# Mutational analysis of a minibinder against Early nodulin-like protein 16

The starting design was an 87-residue minibinder that lay with its second and third helices against Early nodulin-like protein 16 of Arabidopsis thaliana. All structures and binding effects described here were computed, and none was measured.

Target sequence: KRWTVGDNKFWNPNINYTIWAQDKHFYLDDWLYFVYERNQYNVIEVNETNYISCNPNNPIANWSRGAGRDLVHLNVTRHYYLISGNGGGCYGGMKLAVLVEKPPPPPAAAPNKN

Starting binder sequence: MSEAEKKAEESNLPEDKKEILKSIIRSAEKELKEHLETLGKIVERVKKEGKFTKEDYEEIGRFMQWLISFAAYLPNLLAYLLSGVSQ

The two are predicted to dock like this:
């Protein structure tokens, strides 16, 4: 599944991305899609300390490609912490934390015994 | 380590909150210094040339936005840092 972060508000300051995320479940191999004005913000992945502190230094990954439309592949079952690393964006609320889960198994036929 | 980082290390905060406070201090000091250096260069050039350029206004705007955003962030930071200290 591809999630447009922030829905029709996209990736901008003064939006509460914790509220956006709280009613969703993110599964392995989902994608996060970030849309923003090119060159004004970016999308970087940081550790939890730097997510809380809005510290963009030594990021885990830089997901920005320069077009203001970035895709983050959720390919590991762990927390991902994403911020705008441009110095005012994260302070203004441009931060997102998601926990990636294994998808629930599909309803299966009754398990075979023996 | 800056004097503010040293004060954070000497604080009575839990260790995880000390690390967060030091991280904020480090990044905010770096960013503020960079904005102030840019502003200083603009001021020196305007003193010689008598006018601001479009890029000057853009740089000043970025600094103002940084200040506004950081000021709005501080109450949330303080609430977070103090959440385990009341009692």
């Amino acid at each position: 599944k591809r999630w447009t972060v922030g829905d029709n508000k996209f990736w901008n300051p003064n939006i509460n991305y914790t509220i956006w995320a709280q009613d969703k479940h993110f599964y392995l191999d989902d994608w996060l899609y970030f849309v923003y004005e090119r060159n004004q913000y970016n999308v970087i992945e940081v550790n939890e300390t730097n997510y809380i502190s809005c510290n963009p230094n030594n990021p885990i990954a830089n997901w920005s490609r320069g077009a203001g439309r970035d895709l983050v592949h959720l390919n590991v079952t762990r927390h991902y912490y994403l911020i705008s690393g441009n110095g005012g964006g994260c302070y203004g609320g441009m931060k997102l934390a998601v926990l990636v889960e294994k998808p629930p198994p599909p309803p299966a036929a009754a398990p075979n015994k023996n | 380590m800056s004097e503010a980082e040293k004060k954070a290390e000497e604080s009575n905060l839990p260790e995880d909150k000390k690390e967060i406070l030091k991280s904020i201090i480090r990044s905010a000091e770096k960013e503020l210094k960079e904005h102030l250096e840019t502003l200083g260069k603009i001021v020196e050039r305007v003193k010689k040339e008598g006018k601001f350029t479009k890029e000057d206004y853009e740089e000043i705007g970025r600094f103002m936005q940084w200040l506004i955003s950081f000021a709005a962030y501080l109450p949330n930071l303080l609430a977070y840092l103090l959440s385990g200290v009341s009692q």

On binder helix 2, Ser23 hydrogen-bonded to target Asn50, Ser53 and Asn55. Around it, Ile20 rested on target Thr49 and Ile52, Ile24 on Ser53, and Ser27 on Asn55. Helix 3 gathered Trp66, Ser69, Phe70 and Tyr73 around target Tyr91, while binder Tyr80 lay against target Ile52.

## 1. A28Y and Y73M

The double mutation A28Y and Y73M was predicted to be severely damaging. Binder Ala28 had only grazed target Tyr91, whereas Tyr73 had packed against that ring and hydrogen-bonded to the backbone of target Ile52. The variant could not be placed reliably on the target, and this comparison alone could not apportion the blame.

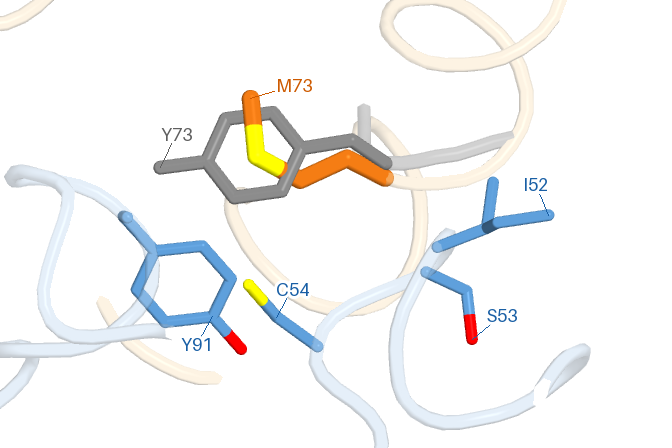
The Y73M site with target Ile52, Ser53, Cys54 and Tyr91, the earlier binder superimposed on the new pose (old side chain gray, new orange, target residues blue). Each close-up shows one of several predicted models, with close polar atoms joined by dashes; the text goes by what most predictions agree on, which may be fewer bonds.

## 2. S69V

The S69V variant scored below the starting design. Binder Ser69 had sat against target Gly88 and Tyr91, and with valine no dependable arrangement emerged. A branched, nonpolar side chain may fit poorly beside this part of the target backbone.

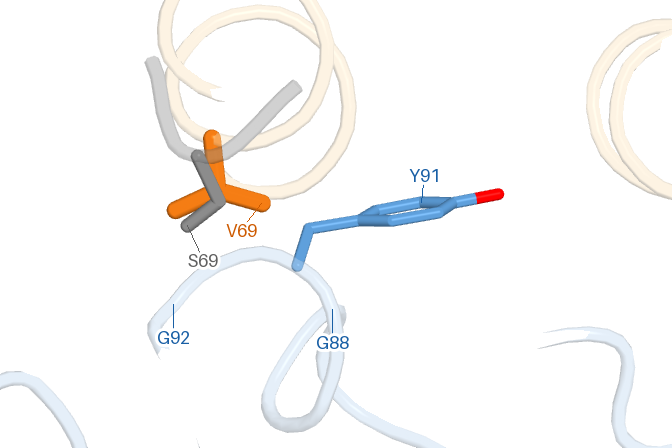
S69V beside target Gly88, Tyr91 and Gly92.

## 3. E19H

With E19H, the design was predicted to bind slightly more weakly. Histidine settled against target Thr49, which the glutamate had scarcely reached, and binder Glu31 gained a hydrogen bond to target Tyr91. These added contacts did not explain the small decline.

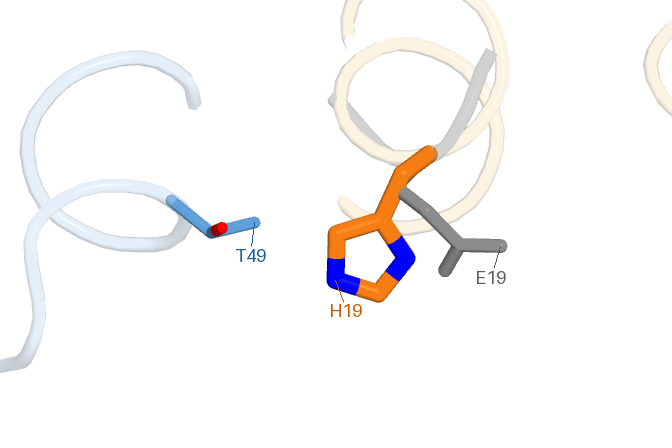
E19H and target Thr49.

## 4. Y73M

On its own, Y73M was predicted to be damaging, though less so than alongside A28Y. Methionine still touched target Tyr91 but lost the hydrogen bond to Ile52, and binder Ser23 lost its backbone hydrogen bond to target Asn55. New bonds from binder Lys30 to target Asn57, and from binder Gln65 to target Gln40 and Tyr41, did not compensate. Either the ring or the hydroxyl of the tyrosine might have mattered.

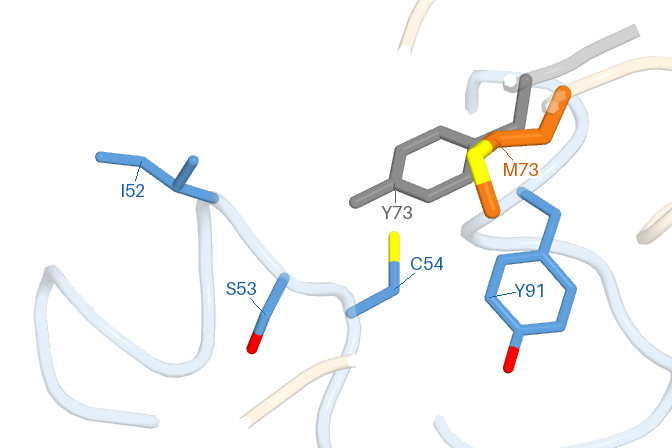
Y73M among target Ile52, Ser53, Cys54 and Tyr91.

## 5. I20K and F70Y

Combining I20K with F70Y gave a variant that scored far below the starting design, which remained the running best. Binder Ile20 had covered target Thr49 and Ile52, and Phe70 had met target Tyr91, but the new complex was too uncertain to interpret. A charge or hydroxyl may have been costly at these hydrophobic contacts, although neither mutation was tested alone.

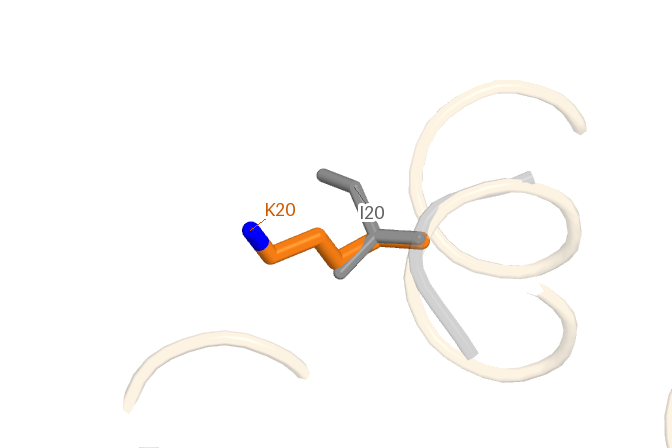
The I20K site, with the earlier binder superimposed on the new pose.

## 6. S69D and Y73F

The variant carrying S69D and Y73F was predicted to bind much more tightly and became the running best. Binder Asp69 kept the contacts with target Gly88 and Tyr91. Phe73 gave up the hydrogen bond to target Ile52 and lay against Ser53, Cys54 and Tyr91. That bond was therefore dispensable here, suggesting that methionine had suffered for lack of a ring. The gain could not be assigned to either mutation separately.

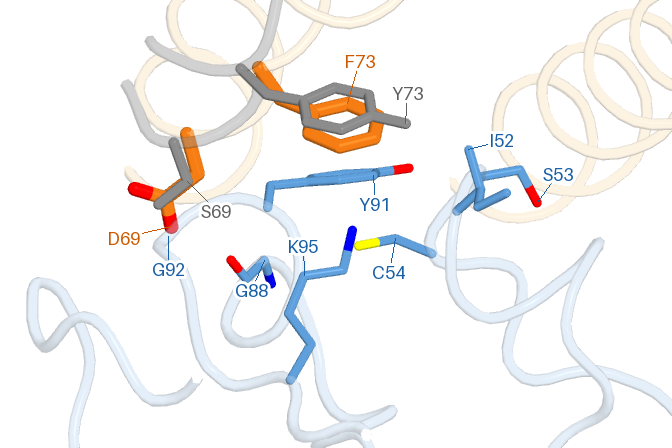
S69D and Y73F with target Ile52, Ser53, Cys54, Gly88, Tyr91, Gly92 and Lys95.

## 7. K30Q

K30Q was predicted to be tolerated, scoring about level with the running best, and was not retained. Both side chains merely brushed target Asn57. Binder Glu31 gained a hydrogen bond to target Tyr91 and binder Asp69 reached target Gly92, without evident benefit.

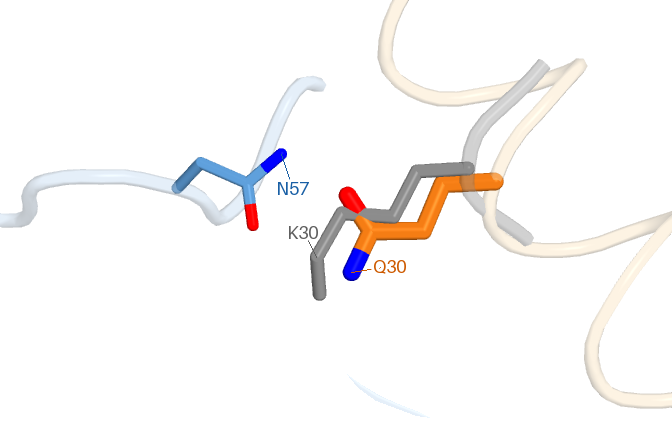
K30Q and target Asn57.

## 8. S23L

S23L was predicted to be highly damaging. Binder Ser23 had hydrogen-bonded to target Asn50, Ser53 and Asn55, which leucine only skimmed. Binder Ile24, Ser27 and Phe73 each lost a contact too, although Trp66 and Asp69 gained others. The site probably needed a small polar residue, since leucine has no hydroxyl and its bulk could hold the helix away.

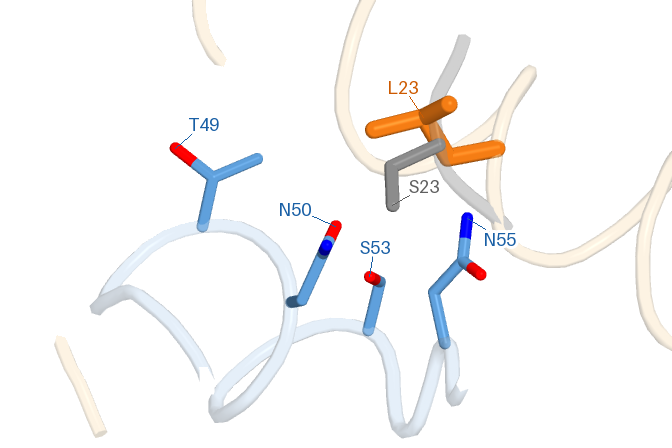
S23L facing target Thr49, Asn50, Ser53 and Asn55.

## 9. D69Y

D69Y was predicted to be advantageous and was carried forward with Phe73. Tyrosine preserved the contacts with target Gly88 and Tyr91 and extended to Pro13 and Gly92, while binder Gln65 gained a hydrogen bond to the backbone of target Gly87. Broader coverage by the ring plausibly helped, as might removal of the charge.

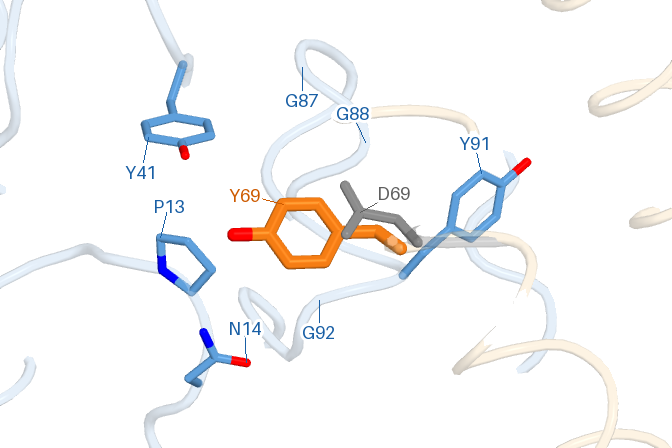
D69Y with target Pro13, Asn14, Tyr41, Gly87, Gly88, Tyr91 and Gly92.

## 10. Y69L

The Y69L variant scored below the running best. Leucine touched only target Gly88, giving up Pro13, Tyr91 and Gly92, and the hydrogen bond from binder Gln65 moved from target Gly87 to Gln40. Like the valine result, this suggested that a purely aliphatic side chain suited position 69 poorly.

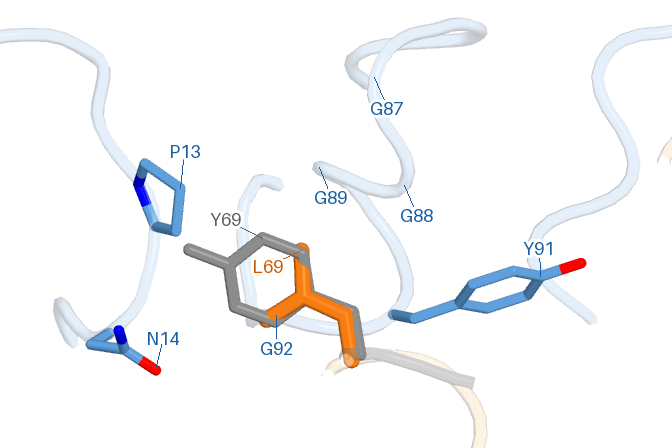
Y69L with target Pro13, Asn14, Gly87 to Gly89, Tyr91 and Gly92.

## 11. W66I and F70Q

With W66I and F70Q together, the binder was predicted to bind more weakly. Both original rings had rested on target Tyr91. Their replacements still touched it, Ile66 also reached target Gly87 and Gly88, and binder Gln70 and Glu31 hydrogen-bonded to Tyr91. Aromatic packing may have been worth more than these additions, though the two mutations could not be separated.

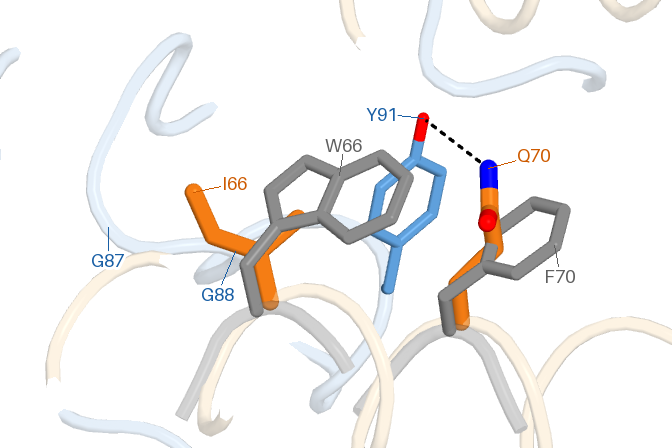
W66I and F70Q beside target Gly87, Gly88 and Tyr91.

## 12. W66D

W66D scored far below the running best. Binder Trp66 had leaned on target Tyr91, and the aspartate variant had no trustworthy placement. A small charged group presumably could not replace the broad indole surface and would be costly to bury.

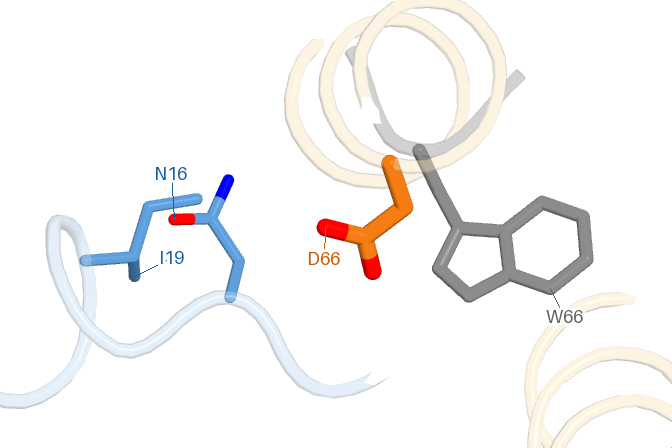
W66D with target Asn16 and Ile19, the earlier binder superimposed on the new pose.

## 13. E31F

E31F left predicted binding essentially unchanged and was not kept. Binder Glu31 had lightly touched target Pro56 and Tyr91, and phenylalanine found no lasting partner. Binder Gln65 gained packing against target Gly87, while Ile24 drew away from target Ser53 and Tyr91. Position 31 appeared to be peripheral.

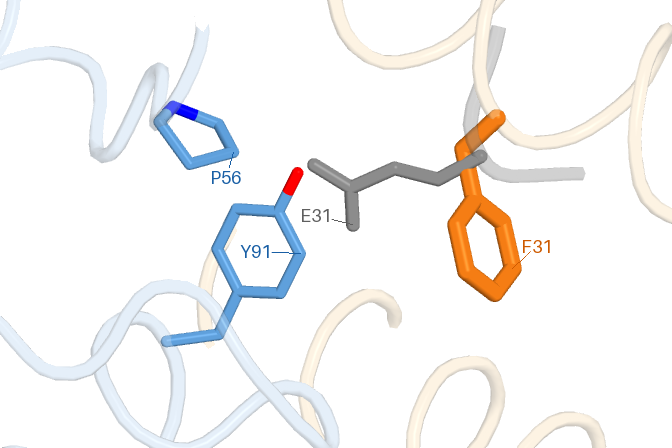
E31F with target Pro56 and Tyr91.

## 14. I24L

The I24L variant scored slightly above the running best and replaced it. Binder Ile24 had packed against target Ser53 and Tyr91, whereas leucine made only glancing contact with them. The contacts did not explain the gain, although leucine's greater helix propensity may have contributed.

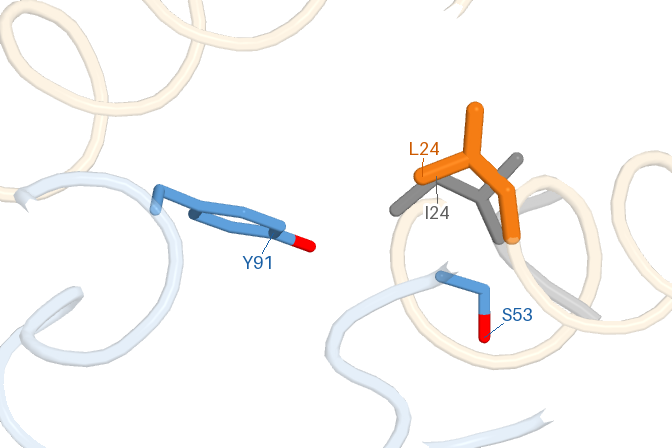
I24L near target Ser53 and Tyr91.

## 15. Y69N

Y69N was predicted to be tolerated, with no appreciable change, so tyrosine stayed. Asparagine lost target Pro13 but kept Tyr91 and Gly92 and hydrogen-bonded to the backbone of Gly88. Binder Ile20 lost contact with target Ser53, and Gln65 its bond to target Gly87. The new hydrogen bond may have offset these losses, an option unavailable to the side chains of valine and leucine.

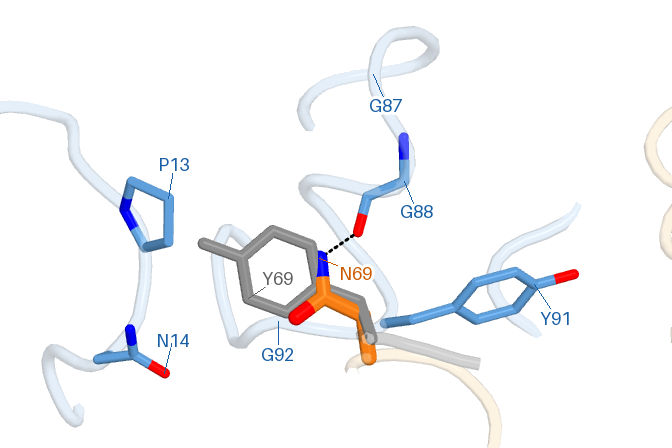
Y69N with target Pro13, Asn14, Gly87, Gly88, Tyr91 and Gly92.

## The resulting design and the target's preferences

The best design overall differed from the start by I24L, S69Y and Y73F. It was predicted to bind much more tightly, with a confidently modelled interface.

Final binder sequence: MSEAEKKAEESNLPEDKKEILKSLIRSAEKELKEHLETLGKIVERVKKEGKFTKEDYEEIGRFMQWLIYFAAFLPNLLAYLLSGVSQ

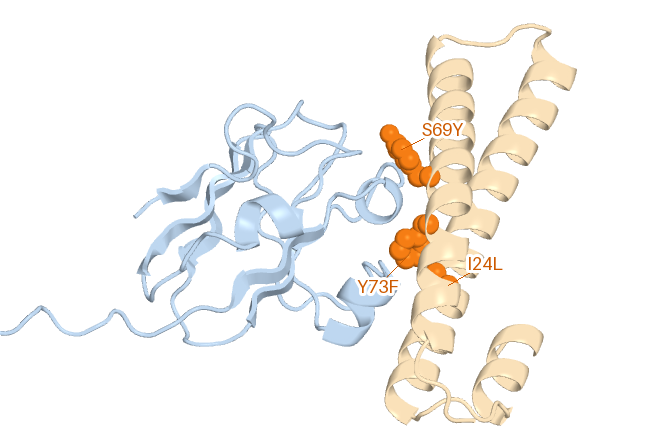
The final complex, with the target pale blue, the binder pale orange and the side chains that differ from the start as orange spheres.

The predictions favored a binder that engaged two neighbouring surfaces. On helix 2, they favored a small hydrogen-bonding residue, Ser23, against target Asn50, Ser53 and Asn55. It was flanked by hydrophobic Ile20 and Leu24, the latter only marginally preferred to isoleucine. On helix 3, they favored aromatic side chains at positions 66, 70 and 73 around target Tyr91, although positions 20 and 70 were only ever changed in double mutants. Position 69 did best with tyrosine or asparagine, both of which carry a polar group and touched target Gly88, Tyr91 and Gly92.

The predictions argued against bulk at binder position 23, aspartate at 66, aliphatic residues at 69 and loss of the ring at 73. The mutations tried at positions 30 and 31 mattered little, and additional contacts alone were an unreliable guide to tighter predicted binding.